Substitutions in a nanobody against a gammaproteobacterial methyltransferase

The target was a methyltransferase from Gammaproteobacteria, possibly a single domain of it: NPTTLYDVGGNTGKWALRCCKYNENIAVTLLDLPQQIILAKENIANAGFSARIDFHAVDMLSDASLPGEADIWWMSQFLDCFSPEQIISILSKIASVMKPGAKLCIMELFWDAQRFEATSFSLNASSLYFTCMANGNSRFYSAEKFYEYLNKAGFQVAERHDNLGVGHTLLICQKK

The starting nanobody, numbered sequentially rather than by an antibody scheme: EVQLVESGGGLVQAGGSLRLSCVASGITFLSFLMAWYRQPPGNERDWVATILLDSTFYADSVKGRFTVSRDNAKNTLYLQMNSLEPEDTATYYCWDLLNSIWGQGTLVTVSS

Computed backbone of the complex, before any changes:
Amino acid sequence: NPTTLYDVGGNTGKWALRCCKYNENIAVTLLDLPQQIILAKENIANAGFSARIDFHAVDMLSDASLPGEADIWWMSQFLDCFSPEQIISILSKIASVMKPGAKLCIMELFWDAQRFEATSFSLNASSLYFTCMANGNSRFYSAEKFYEYLNKAGFQVAERHDNLGVGHTLLICQKK
Amino acid sequence: EVQLVESGGGLVQAGGSLRLSCVASGITFLSFLMAWYRQPPGNERDWVATILLDSTFYADSVKGRFTVSRDNAKNTLYLQMNSLEPEDTATYYCWDLLNSIWGQGTLVTVSS
């Protein structure tokens, strides 16, 4: 009866490891590009968790199909790497395979959800610098725009939690 | 059937403390993502605190005064409320991501 979670854009596997260390009843599959999966596998093996975490190499912008069995689709600072049209495409792809009752969880730093003192630190500053220095794509989205993208892809926002960590917002979404 | 039952509410004077409990039944383990909300009389439900794995997050109005924690062996989520103010008067609810359910609520009244 484990809770099944897809760590979308799970990168080096840090969050997947935290989930597995937290509770034996969370089953994680990490979805990322092939080269990221190679690094994540090394990190997870070095931490001794190879038997607990599965991997699915995928380019979310491609035509490749996704597995659809997860209870939770976790997307932390993943969508902010994409243009609005790409975000809608990724969300639509997920909506097409997502099982009934599953949750889509999006954690992002939204500019319209900030006070001036949104300040720190390593995660936000690094993300902001890389986004601003990257080839013209803005990674600062408004929550209002994300609601629009979600709605177009067939999702509604069921819950919203602001002020997590250094100013992140968690959106918990369900298919309409 | 999964159920969440809050308890520990009551009448307390300003400056006092209460600890709320939320006991989950019908599940083997608490969700890795749970939260406390509150609904002041005549107002909408407001977010209070979230626990995600081992991380905790708080609304500005309660930061430094409230502490969320949990005991997975007892399937119980806690909210320790210190330095209570009349503005904290509300019905307090716990929330579970995996089951998309709310508890029944427990009333906290803070008198001046």

All structures and outcomes here were predicted, not measured, and real binding may differ.

The first candidate, F32Y, scored far below the starting design. Phe32 in the binder's CDR1 had sat among target Leu5, Tyr22, Ile26 and Ile72, and with tyrosine there was no reliable model of the complex. This largely nonpolar patch may have had little room for a hydroxyl.

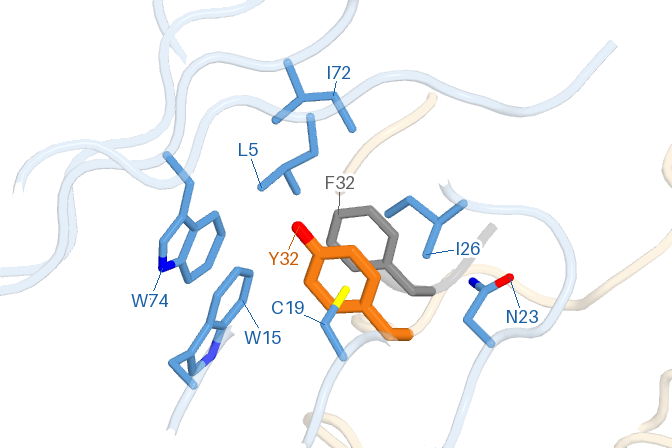
F32Y near target Leu5, Ile26 and Ile72, with the old side chain in gray, the new one in orange and target residues in blue. Only one of the repeated predictions is pictured each time, with dashes for its possible hydrogen bonds; a bond that most other predictions lack is treated as absent in the text.

F57L, in CDR2, was predicted to destabilize the complex severely. Binder Phe57 had rested against target Leu164 and Gly165, whereas the leucine version could not be placed with confidence. Hydrophobicity alone was apparently not enough at this loop.

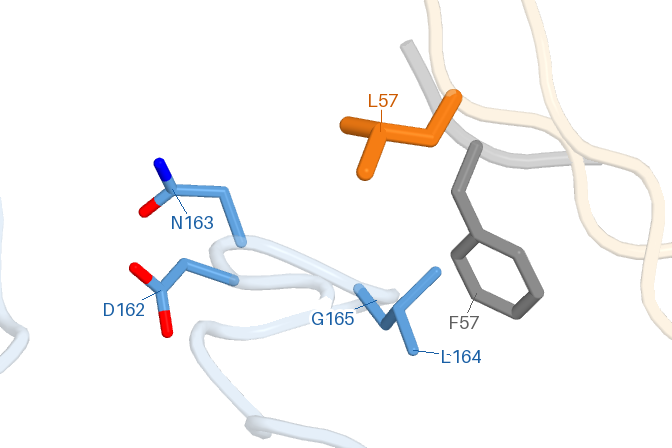
F57L beside target Leu164 and Gly165.

With L97M in CDR3, the nanobody scored level with the start, which remained the current lead. Leucine had touched target Lys103 and Ile172, while methionine lay against His161, Leu170 and Ile172. Elsewhere, a hydrogen bond to target Tyr22 appeared and one to Lys103 disappeared, so gains and losses may have cancelled.

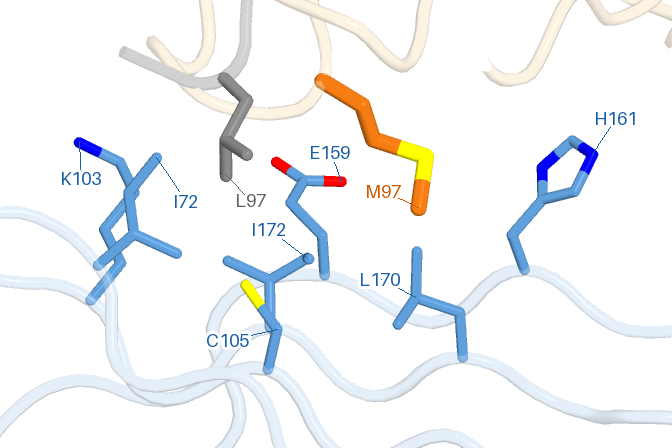
L97M among target Lys103, His161, Leu170 and Ile172.

F57M scored below the current lead. Methionine still reached target Leu164 and Gly165, although binder Leu52 lost contact with target Trp74. Taken with the leucine result, this suggested that a flat ring suited the loop better than an aliphatic chain, perhaps because glycine leaves the backbone accessible.

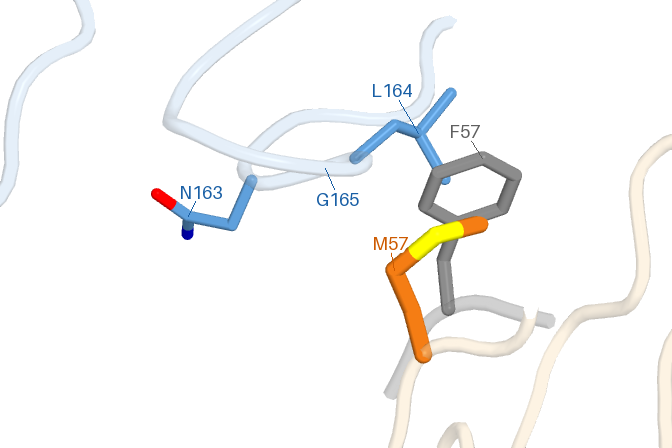
F57M next to target Asn163, Leu164 and Gly165.

The CDR1 substitution L33R was predicted to destabilize the complex greatly. Binder Leu33 had contacted Leu170 on a target strand, and arginine left the binding mode uncertain. Burying a long, charged side chain against a nonpolar one was the likely cost.

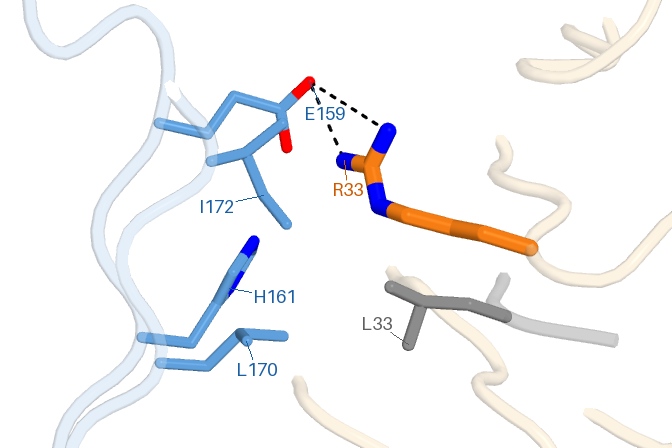
L33R with target Glu159, His161, Leu170 and Ile172.

L52S, in CDR2, fell far below the current lead. Leucine had nestled against target Trp15 and Trp74, and the serine candidate gave no dependable pose. A small polar residue probably could not cover those two large rings.

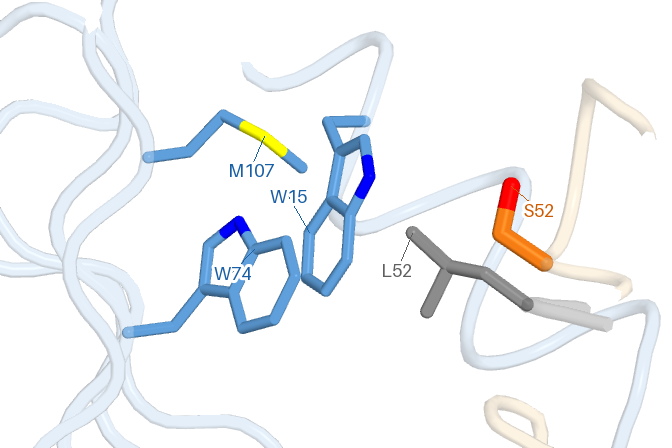
L52S facing target Trp15, Trp74 and Met107.

For L97D, the prediction was a large destabilization. Binder Leu97 had leaned on target Lys103 and Ile172, but no convincing arrangement emerged with aspartate. Any attraction to the lysine was presumably outweighed by putting a charge beside the isoleucine and near target Glu159.

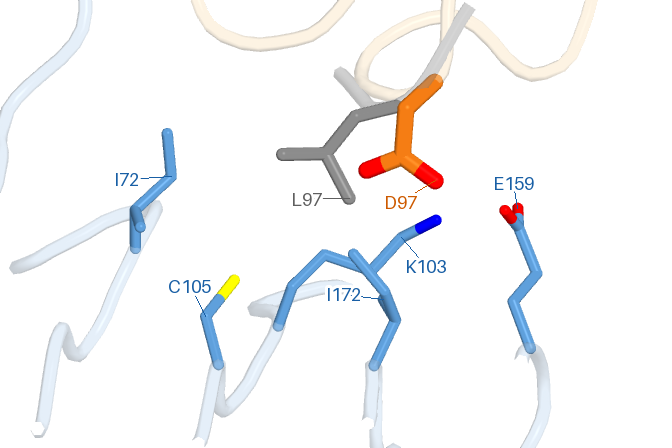
L97D near target Lys103, Glu159 and Ile172.

F57Y was predicted to stabilize the complex and became the current lead. Tyrosine covered target Leu164 and Gly165 as phenylalanine had, with no hydrogen bond of its own. Farther away, CDR1 gained contacts with target Tyr22 and Ile26, while CDR3 lost contacts with target Ile72 and Lys103. The contacts at position 57 itself did not explain the gain.

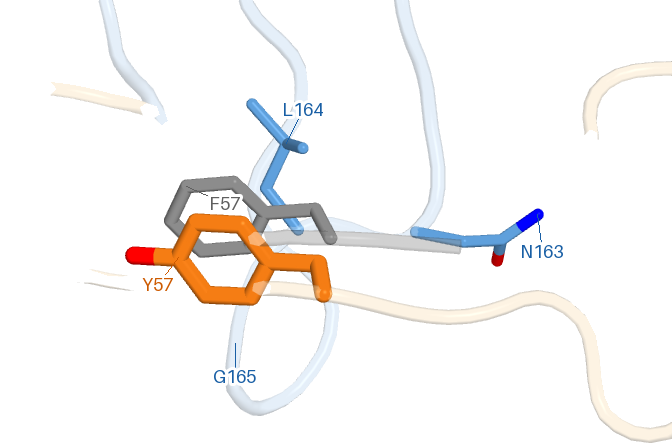
F57Y alongside target Leu164 and Gly165.

Added to the F57Y design, S100Y scored below it. Ser100 in the binder's CDR3 had been hydrogen-bonded to target Glu159 in that model. Tyrosine gave up the bond and spread over target Lys103, Ala158, Glu159, Ile172 and Gln174. The wider footprint seemingly did not repay the loss of a polar interaction among charged residues.

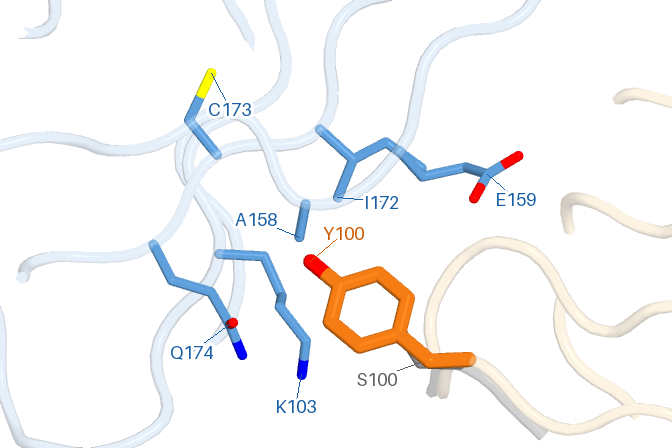
S100Y with target Lys103, Glu159, Ile172 and Gln174.

L98N, also in CDR3, scored above the current lead and was carried forward with F57Y. Binder Leu98 had been bonding to target Lys103 only through its backbone, whereas asparagine formed a hydrogen bond with target Thr3. Binder Phe29 also shifted toward target Asn1 and Pro2. Trading an underused hydrophobic side chain for a polar one with a partner plausibly helped.

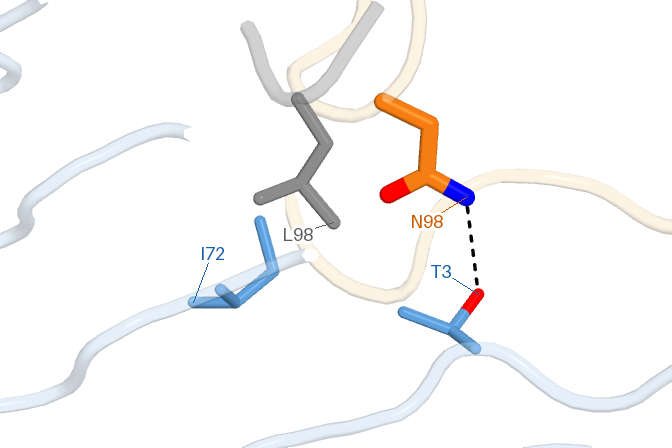
L98N near target Thr3 and Ile72, with the old binder laid onto the new pose.

T50P was predicted to destabilize the F57Y/L98N complex sharply. Thr50 in the binder's CDR2 had both touched and hydrogen-bonded to target His161, and the proline candidate had no trustworthy pose. Proline lacks a hydroxyl and a backbone NH, so it may have removed that bond and distorted the nanobody locally.

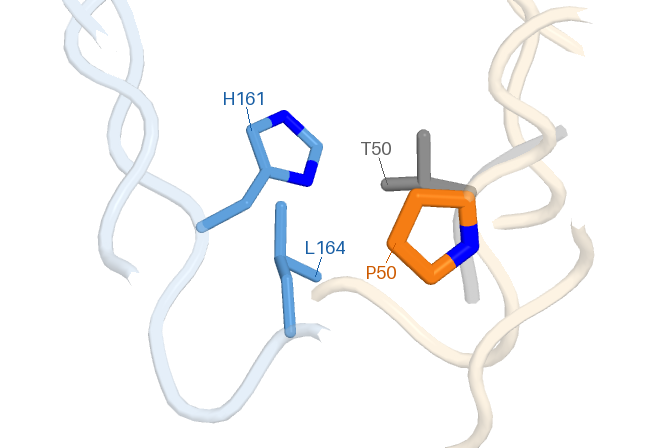
T50P beside target His161 and Leu164.

F29Y made no appreciable difference to the prediction and was not kept. Phe29 in the binder's CDR1 had met target Asn1, Pro2 and Asn25, and tyrosine retained only Asn25. The contacts with the target's N-terminus therefore seemed to matter little.

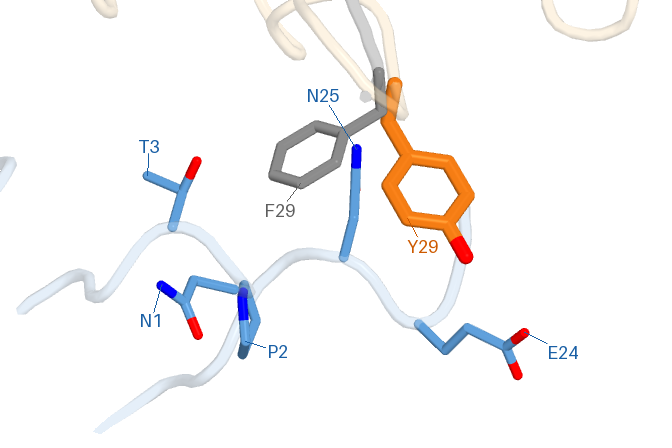
F29Y near target Asn1, Pro2 and Asn25.

S100D scored about even with the current lead, so serine stayed. Its hydrogen bond, which in this lead went to target Lys103, became a salt bridge with aspartate. Charge pairs near solvent often return little more than they cost in desolvation, which could account for the tie.

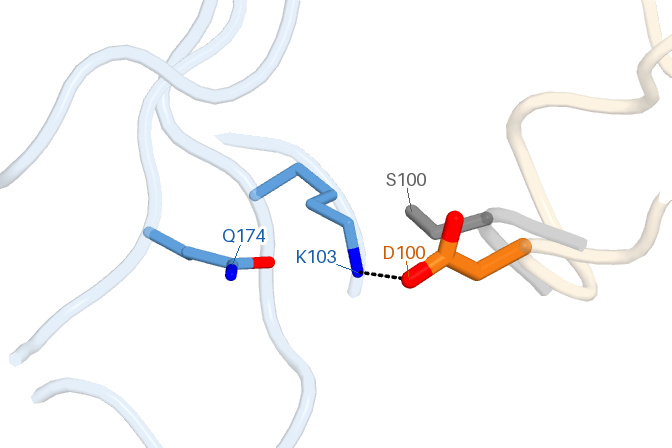
S100D with target Lys103 and Gln174.

The reversion Y57F left the predicted stability essentially unchanged, and tyrosine was retained. Either ring lay against target Leu164. With Asn98 now in the binder, the hydroxyl appeared dispensable, so its earlier advantage may have depended on context.

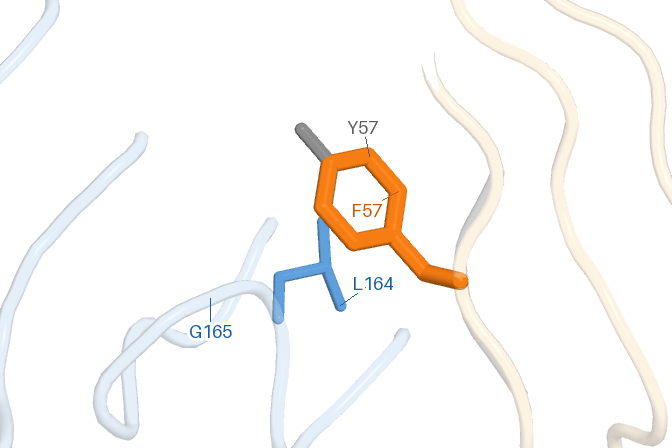
Y57F next to target Leu164 and Gly165.

W95K, in CDR3, scored far below the current lead. Tryptophan had lain across target Glu159 and Ile172. Lysine formed a salt bridge with Glu159 but no longer reached Ile172, and binder Tyr37 lost its hydrogen bond to that glutamate. The charge pair was apparently a poor exchange for the broad indole surface.

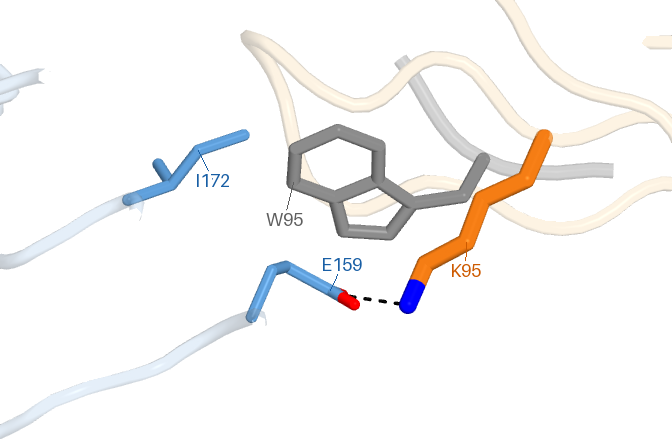
W95K facing target Glu159 and Ile172.

L52I was predicted to stabilize the complex and joined F57Y/L98N in the current lead. Isoleucine touched the same target residues as leucine, Trp15 and Trp74, so the contacts alone offered no explanation. Its branching closer to the backbone might have fitted the rings more snugly.

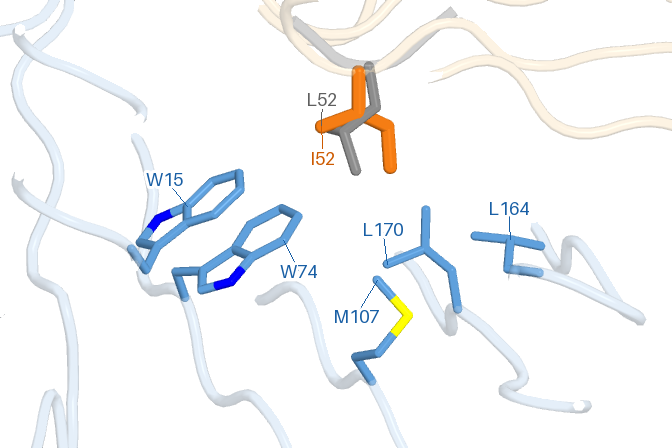
L52I among target Trp15, Trp74 and Met107.

L97F came out far below that design. Phenylalanine kept leucine's neighbors, target Ile72, Lys103, Cys105 and Ile172, and added a backbone hydrogen bond to Lys103. However, binder Leu33 parted from target Trp74, and binder Phe29 from the target's N-terminus. The rigid ring may have crowded the site and shifted CDR1, though the local contacts showed no defect.

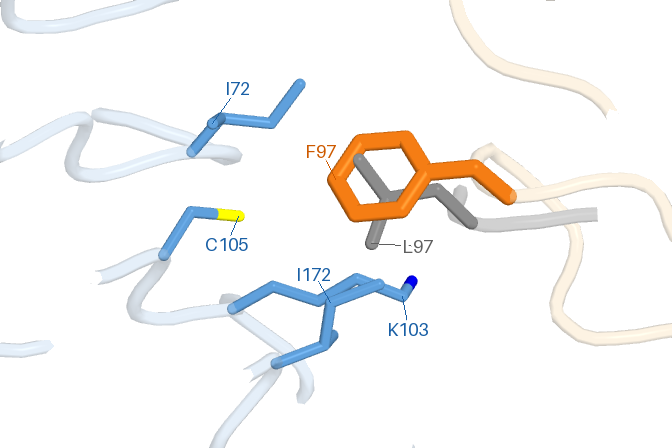
L97F among target Ile72, Lys103, Cys105 and Ile172.

The best design overall was L52I/F57Y/L98N, which scored far above the start and had a confidently predicted interface.

Its sequence: EVQLVESGGGLVQAGGSLRLSCVASGITFLSFLMAWYRQPPGNERDWVATIILDSTYYADSVKGRFTVSRDNAKNTLYLQMNSLEPEDTATYYCWDLNNSIWGQGTLVTVSS

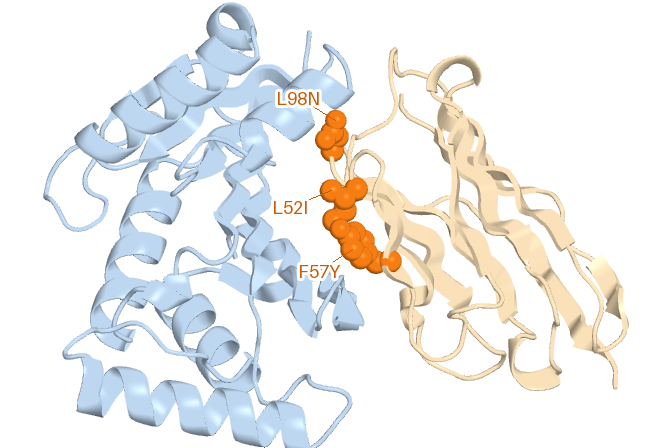
The final complex, with the target in pale blue, the binder in pale orange and the L52I/F57Y/L98N side chains as orange spheres.

For this target, the predictions favored a closely fitted nonpolar center. On the binder, that meant phenylalanine at 32 against target Leu5, Ile26 and Ile72, leucine at 33, and a branched hydrophobe at 52, preferably isoleucine, against target Trp15 and Trp74. Around target Ile172, they favored tryptophan at binder position 95 and leucine or methionine at 97. Position 57 did best with an aromatic ring on target Leu164.

Around that center, the models preferred modest polar side chains: binder Thr50 for target His161, binder Asn98 for target Thr3, and serine or aspartate at 100 for target Lys103. Position 29 accepted either phenylalanine or tyrosine. The predictions argued against the charges tried at 33, 95 and 97, a hydroxyl at 32, serine at 52, proline at 50, aliphatic chains at 57 and bulky rings at 97 or 100, even where the substitution brought a new contact.